Client: A lone histidine sits among the aromatic rings of the site on my target, the YchJ-like middle NTF2-like domain-containing protein from Syntrophotalea acetylenica.

The target sequence is: MADNSGKNAHMLQEAAQLVLNRCEAFRRNDFRFIFSTYHKDAPFLQAFATCEEYLQYARQHLQGAFRILSCRVIGMRSVAGDEAQVLFCLEVACSGVVQSTVELACIRRVGEKLHYHSGAKRNLSEFSGRVENITFEDFLDSDSLLFF

The starting design, a three-helix minibinder of 76 residues, is: MNFMKELRGMSWKEKRELREKLEKELEKLEKKLKKLKKAFEEAGGKDEKIKEEIKEVMKEIKEVAKKFIDIAWEFF

Predicted structure:
């Protein structure tokens, strides 16, 4: 297995950018971009088999339902040559309520492009300290999962 | 109980149904709050029973909205 740290760094930066691009796509109501960036094996596709099905649902139920206030990448790491993980925090407002969620996103390569496969999500309130200091180990801690 | 943990155990059909239920509940509560605030204003802002009912409805909205945000994120 050839390991190239420059290529891994490039992949990790692309993975972080995919997360940010998907958040911005949601802000623009560009649900086609969100659907098209899912990995072909994503569990999400069990819910929406076609792009048109997702677009119809999202336009009816997600558009205008809440607002993304911020999307902040906390960290990135390589899990395997074809998979990156991105830890990020999403701040959302709905009905006068603001809530933040931390997500560990699994992003996989298909050909030359990275695709969003899945993400584990936990409320920011489960973590102590500053959001930028949350580590992958903090996120995966079994005690924290019990509070989730 | 952690609501996000409960979501992990649900099928996508169950998630869609729960999201719709929460959406309708939130809309109903927001309409109720609007009516109560109007009634409170019409009473000169002095009706303690209406004031307390507003507080309770606002608490319910907060609880429902938190869940709605959590489940809506599943469709992102």
């Amino acid at each position: 297995m050839a390991d190239n740290s420059g290529k891994n760094a490039h992949m990790l930066q692309e993975a972080a950018q995919l997360v940010l691009n998907r958040c911005e796509a949601f802000r623009r109501n560009d649900f086609r971009f969100i659907f098209s960036t899912y990995h072909k094996d994503a569990p999400f596709l069990q819910a929406f088999a076609t792009c048109e099905e997702y677009l119809q649902y999202a336009r009816q139920h997600l558009q205008g339902a809440f607002r993304i206030l911020s999307c902040r990448v906390i960290g990135m790491r390589s899990v395997a040559g074809d998979e990156a993980q991105v830890l990020f925090c999403l701040e959302v407002a709905c009905s006068g309520v603001v809530q933040s969620t931390v997500e560990l996103a699994c992003i996989r390569r298909v050909g030359e492009k990275l695709h969003y496969h899945s993400g584990a999500k936990r409320n920011l309130s489960e973590f102590s300290g500053r959001v930028e200091n949350i580590t992958f180990e903090d996120f995966l801690d079994s005690d924290s999962l019990l509070f989730f | 109980m952690n609501f996000m943990k409960e979501l992990r155990g649900m099928s996508w059909k169950e998630k869609r149904e729960l999201r719709e239920k929460l959406e309708k509940e939130l809309e109903k509560l927001e309409k109720k709050l609007k009516k109560l605030k109007k009634a409170f204003e019409e009473a000169g802002g002095k009706d303690e029973k209406i004031k307390e009912e507003i507080k309770e409805v606002m608490k319910e909205i907060k609880e429902v909205a938190k869940k709605f945000i959590d489940i809506a994120w599943e469709f992102f």

Consultant: Every structure and outcome here comes from computation rather than experiment. Each trial mutates the template, meaning the best binder so far, and is judged against it.

Client: What does Lys66→Tyr do in the binder's third helix?

Consultant: It is predicted to be damaging. The ring lies against target Val97 and Gln99, but the backbone hydrogen bond to Gln99 disappears, which may outweigh the added packing.

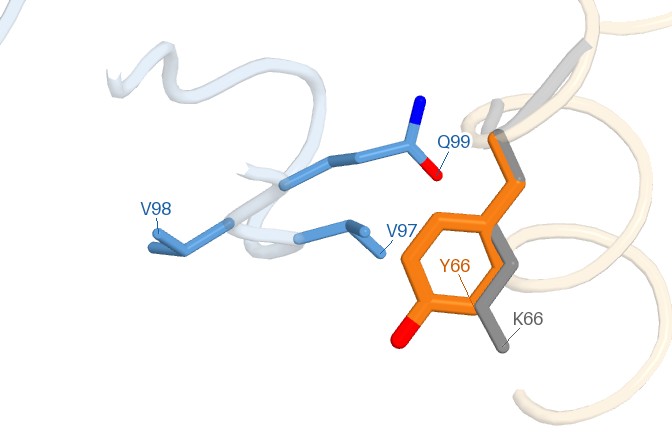
Lys66→Tyr beside target Val97 and Gln99, with the old side chain gray, the new one orange and target residues blue. In every panel, a dashed line is a polar contact in that particular model; some don't hold up in repeat predictions, and the text doesn't count them.

Client: And Arg16→His, Glu20→Leu and Phe75→Leu together?

Consultant: The predicted effect is strongly negative. Position 16 loses its salt bridge to target Glu53, Leu20 meets target His61, and position 75 leaves target Phe48 and Tyr57. The whole binder shifts, and no single mutation can be blamed.

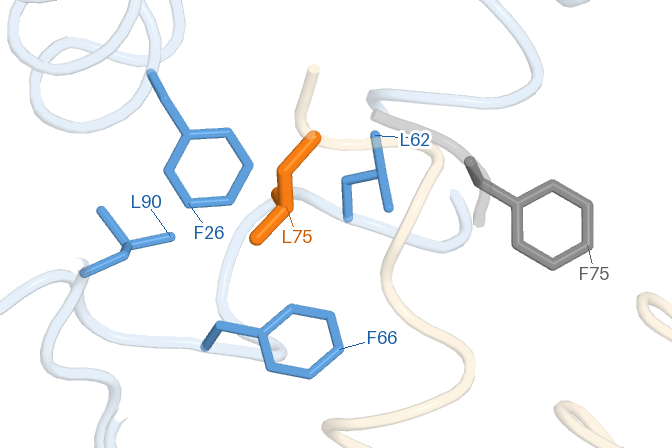
Phe75→Leu near target Phe26 and Leu62, with the old binder overlaid on the new pose.

Client: How about Leu26→Ile in the second helix?

Consultant: That is predicted to be damaging. Leucine rests on target Ser95, whereas isoleucine only grazes Cys94 and Ser95. Branching nearer the backbone probably reduces its reach.

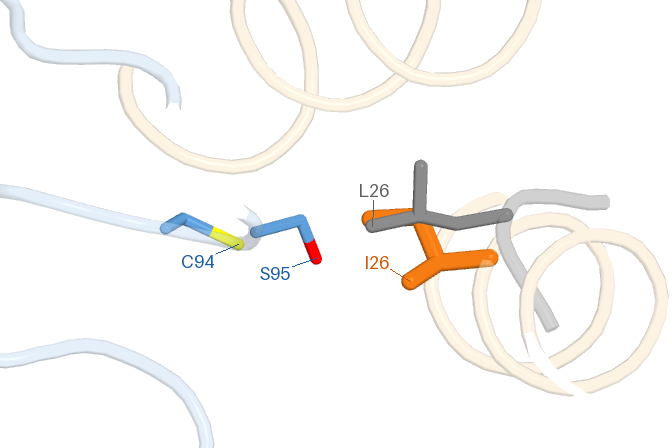
Leu26→Ile opposite target Cys94 and Ser95.

Client: What follows from Phe68→Val?

Consultant: A large negative effect is predicted. The third-helix ring covers target Ala65 and Cys94, while valine touches target Phe66 instead. It seems too small to span the same patch.

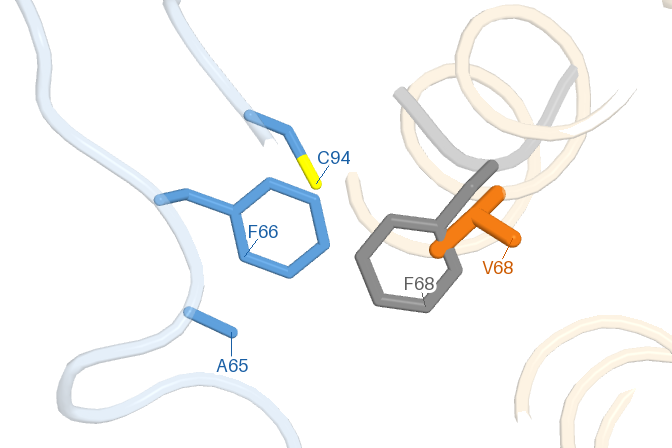
Phe68→Val with target Ala65, Phe66 and Cys94.

Client: What about Asn2→Ile with Trp12→Ile?

Consultant: The pair is predicted to be damaging. Position 12 keeps target Gln46 and Ala47 but loses Phe44, and position 2 gives up faint contact with target Glu126 and Phe148. Lost aromatic packing is a plausible cause, though this trial does not isolate it.

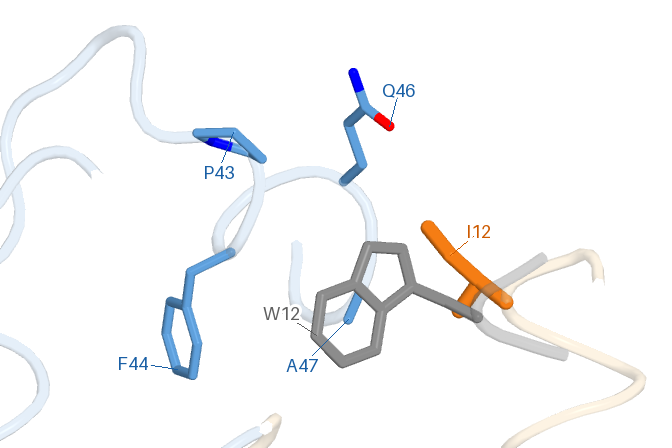
Trp12→Ile against target Phe44, Gln46 and Ala47.

Client: How do Lys62→Arg, Ile69→Leu and Phe76→Tyr fare?

Consultant: They are predicted to be severely damaging. Arg62 still touches target Val97, and Leu69 adds target Phe66 to its neighbours. At the binder's C-terminus, Tyr76 loses the backbone hydrogen bond to target Arg22. The extra hydroxyl may crowd that pocket, but the other mutations could contribute.

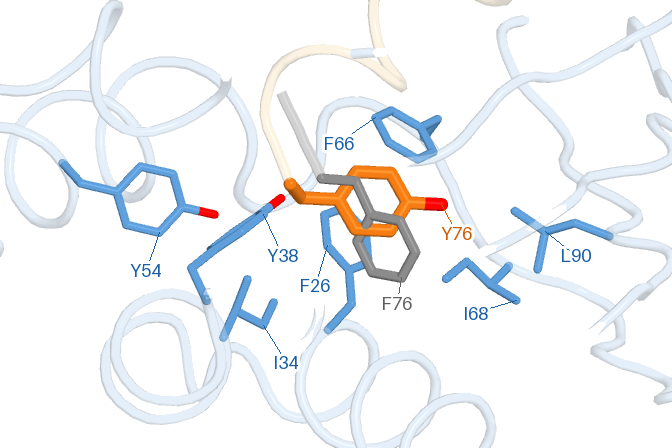
Phe76→Tyr among target Phe26, Ile34, Tyr38 and Phe66.

Client: And Glu23→Met in the second helix?

Consultant: Its predicted effect is strongly negative. Glutamate hydrogen-bonds to the site's histidine, His61, a role methionine is poorly suited to fill. The mutant cannot be placed reliably on the target, so that explanation stays tentative.

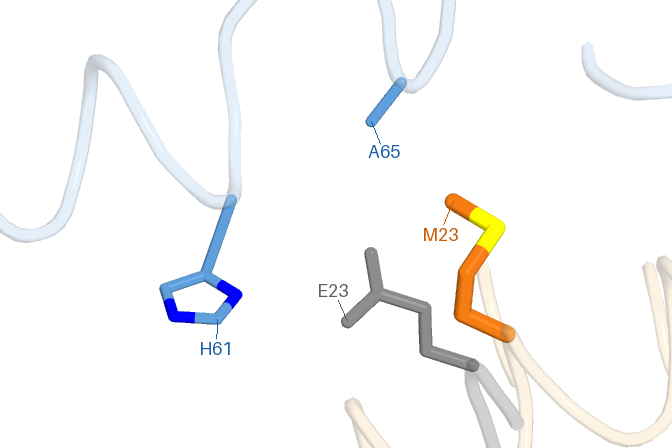
Glu23→Met near target His61 and Ala65.

Client: What happens with Phe76→Val?

Consultant: It is predicted to be advantageous, and this design becomes the template. Valine gives up target Ile34 and Ile68 but keeps Phe26 and the backbone hydrogen bonds to Arg22 and Tyr38. Binder Trp73 now lies against target Cys23, Phe66, Ile68 and Leu90 and hydrogen-bonds to Glu103. A smaller terminal residue may leave room for the tryptophan to settle there.

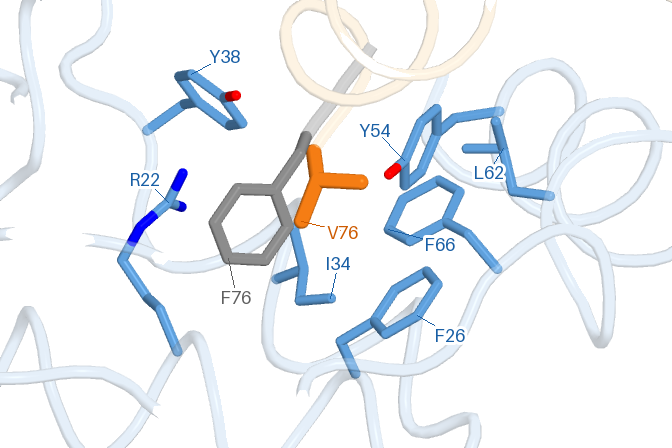
Phe76→Val among target Arg22, Phe26, Ile34 and Tyr38.

Client: On that template, what do Lys15→Thr and Glu74→Asp do?

Consultant: Their predicted effect is negative. Position 15 loses a glancing contact with target Phe148. Asp74 keeps the salt bridge to target Lys121 but no longer packs against it, so length may matter as well as charge.

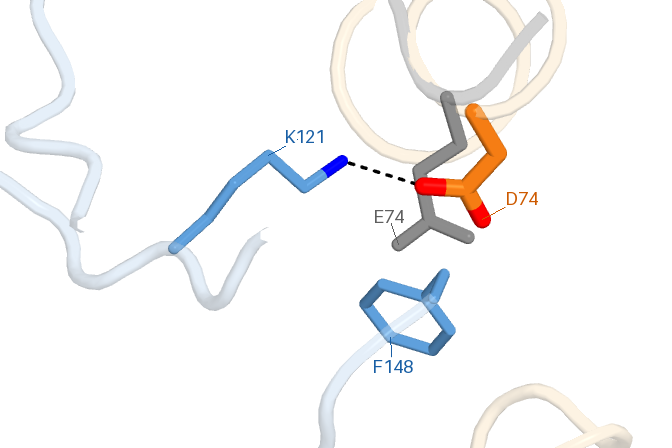
Glu74→Asp beside target Lys121 and Phe148.

Client: And Glu74→Pro?

Consultant: This too is predicted to be damaging. The salt bridge and the packing against target Lys121 and Phe148 vanish. Proline also lacks the amide hydrogen a helix uses, so it may distort the third helix's end.

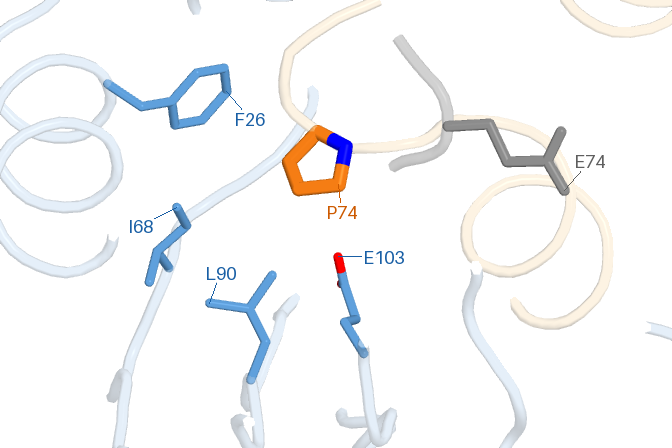
Glu74→Pro with target Phe26, Ile68, Leu90 and Glu103, the old binder overlaid on the new pose.

Client: What about Trp73→Tyr with Val76→Lys?

Consultant: The predicted effect is negative. Tyr73 keeps target Phe66 and Leu90 but loses Cys23, Ile68 and the bond to Glu103. Lys76 loses the backbone bond to target Arg22 and brings a like charge toward it. Either mutation could be responsible.

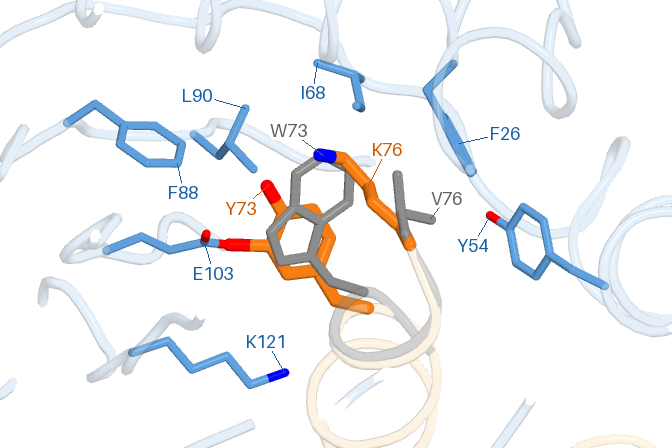
Trp73→Tyr and Val76→Lys near target Phe26, Ile68, Leu90 and Glu103.

Client: How does Met4→Asp fare in the first helix?

Consultant: It is predicted to be tolerated, with no clear change, so the template stays. Methionine lies along target Lys121, Arg122 and Asn123, while aspartate abandons that packing and sits near the like charge of target Glu126. This suggests that the methionine contributes little.

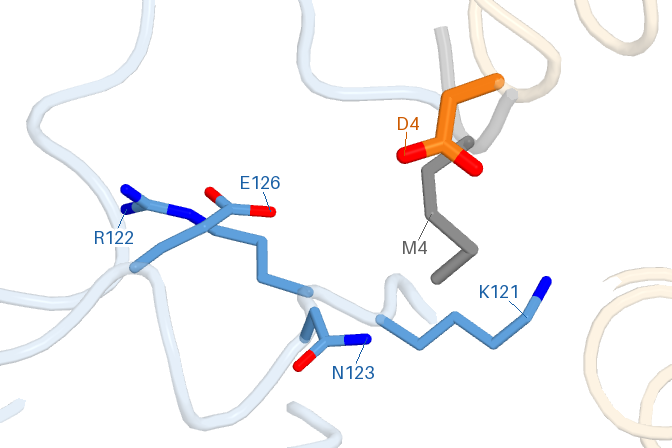
Met4→Asp beside target Lys121, Arg122, Asn123 and Glu126.

Client: And Lys15→Arg, Glu30→Asp and Phe75→Ala?

Consultant: Together they are predicted to be damaging. Arg15 finds no lasting partner, and Asp30 preserves the hydrogen bond to target Ser95. Ala75 keeps target Phe48 but loses Tyr57 and Leu62, possibly leaving a hydrophobic hollow underfilled.

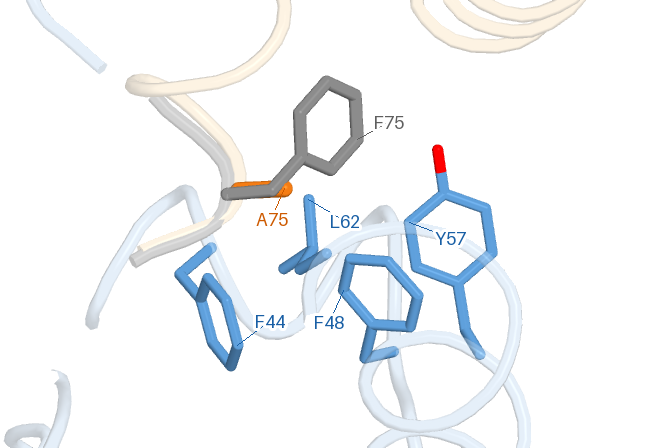
Phe75→Ala facing target Phe48, Tyr57 and Leu62.

Client: What comes of Lys66→Glu with Phe75→Pro?

Consultant: The predicted effect is strongly negative. Glu66 loses target Val97, and Pro75 retains only target Leu62, giving up the aromatic packing and the backbone bond to Tyr54. Binder Trp73 also loses its bond to target Glu103, which suggests a disturbed helix end.

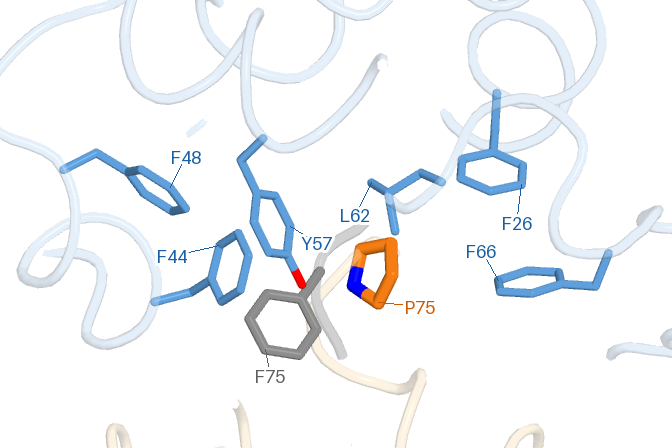
Phe75→Pro among target Phe48, Tyr57, Leu62 and Phe66.

Client: What does Lys15→Tyr do alone?

Consultant: It is predicted to be severely damaging. Lysine only brushes target Phe148, and tyrosine makes no stable contact, so the local contacts do not explain it. The binder does shift, breaking the links from its Arg16 and Arg19 to target Glu53 and His61 respectively.

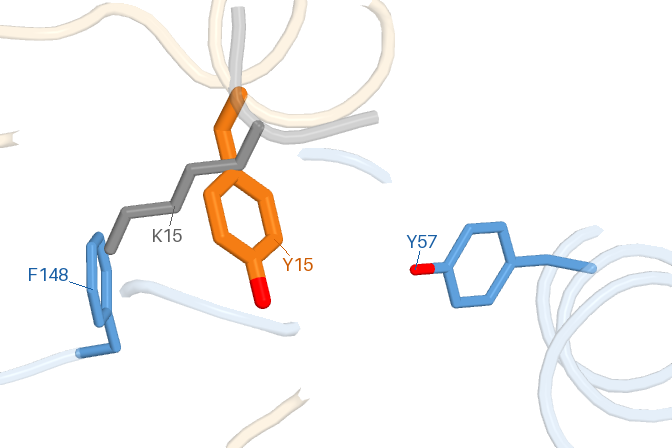
Lys15→Tyr with target Tyr57 and Phe148.

Client: How about Phe68→Tyr with Phe75→Leu?

Consultant: The predicted effect is positive, and both mutations enter the template. Tyr68 keeps a ring over target Ala65 and Cys94. Leu75 holds target Tyr57 and the backbone bond to Tyr54 but loses Phe48 and Leu62, while binder Val76 switches a backbone bond from target Arg22 to Tyr54. These contacts do not clearly explain the gain, and neither mutation can take sole credit.

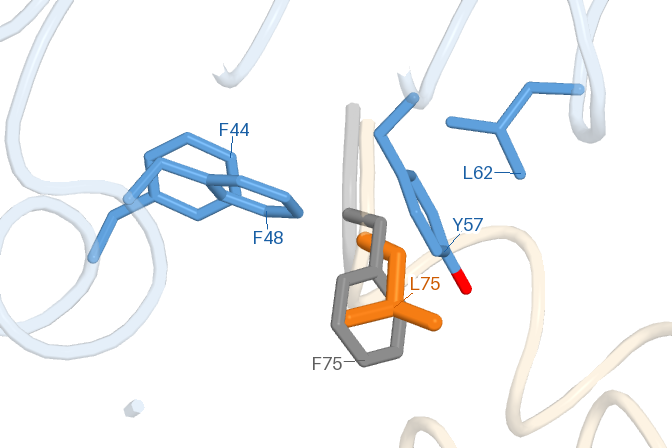
Phe75→Leu near target Phe44, Phe48, Tyr57 and Leu62.

Client: And Lys5→Glu, Arg16→Phe and Leu75→Phe?

Consultant: This set is predicted to be advantageous and is carried into the template. Position 5 lets go of target Ser144. Phe16 sacrifices the salt bridge to target Glu53 and the hydrogen bond to Ala47, but lies against Ala47, Phe48 and Tyr57. Restored Phe75 regains target Phe48 and Leu62. The two rings may complete an aromatic cluster, although their separate contributions are unknown.

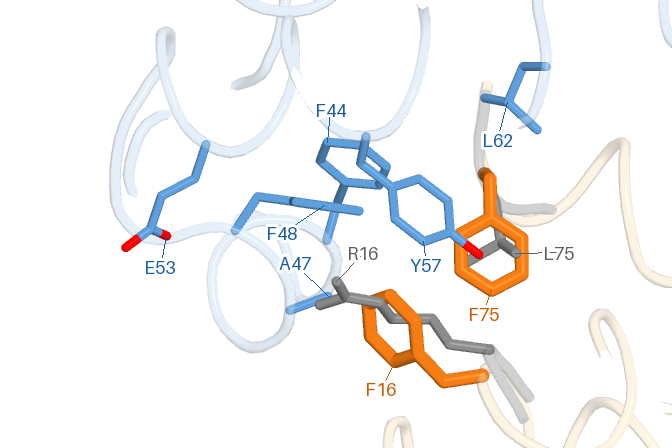
Arg16→Phe and Leu75→Phe around target Ala47, Phe48, Tyr57 and Leu62.

Client: What about Met4→Leu?

Consultant: The predicted effect is neutral, and the template keeps methionine. Leucine touches the same target residues, Lys121, Arg122 and Asn123, which fits an undemanding position.

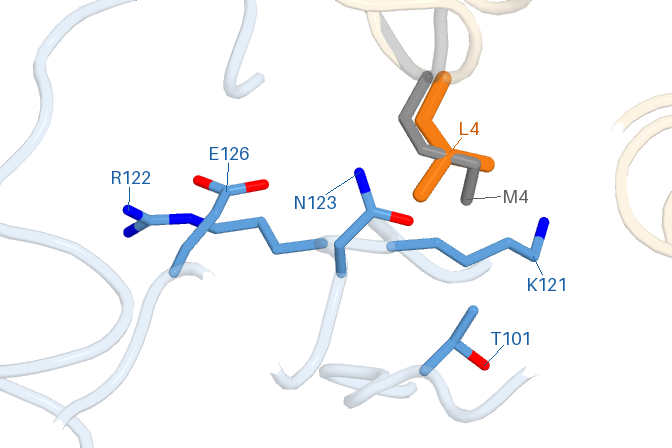
Met4→Leu alongside target Lys121, Arg122 and Asn123.

Client: Which design is best overall?

Consultant: It carries Lys5→Glu, Arg16→Phe, Phe68→Tyr and Phe76→Val. Their combined predicted effect is strongly positive relative to the start, and the interface is modelled with confidence.

Its sequence is: MNFMEELRGMSWKEKFELREKLEKELEKLEKKLKKLKKAFEEAGGKDEKIKEEIKEVMKEIKEVAKKYIDIAWEFV

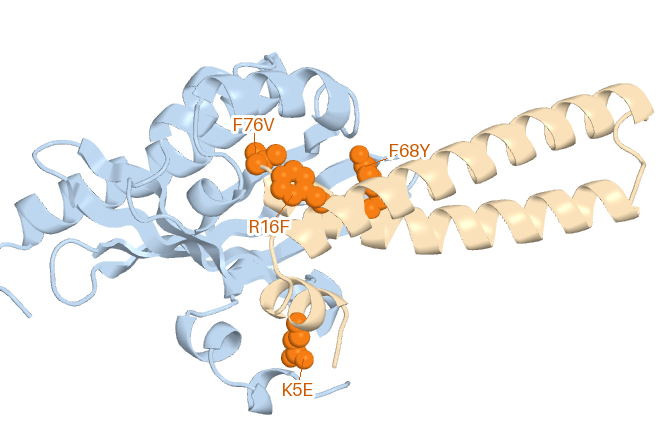
The final complex, with the target pale blue, the binder pale orange and side chains that differ from the start as orange spheres.

Client: So what does this target want from a binder?

Consultant: The predictions favor a largely hydrophobic end to the third helix. That means an aromatic ring at binder position 68 over target Ala65 and Cys94, tryptophan at 73 reaching target Glu103, and phenylalanine at 75 against target Phe48 and Tyr57, though leucine can serve there in some combinations. They prefer compact valine to phenylalanine at 76, with its backbone bonded to target Arg22 and Tyr38, and they favor glutamate at 74 opposite target Lys121.

On the binder's second helix, they favor Leu26 against target Ser95, and Trp12 and Phe16 on the aromatic patch, although evidence for those two rings comes only from combined mutations. Binder Arg19 bonds to target Tyr57 and His61 but is never varied. Binder Glu23 seems worth keeping, even though its bond to that histidine does not persist in the final model.

Position 4 appears permissive. The predictions argue against proline at 74 or 75, small side chains at 68 or 75, isoleucine at 26, methionine at 23, and tyrosine at 15 or 66.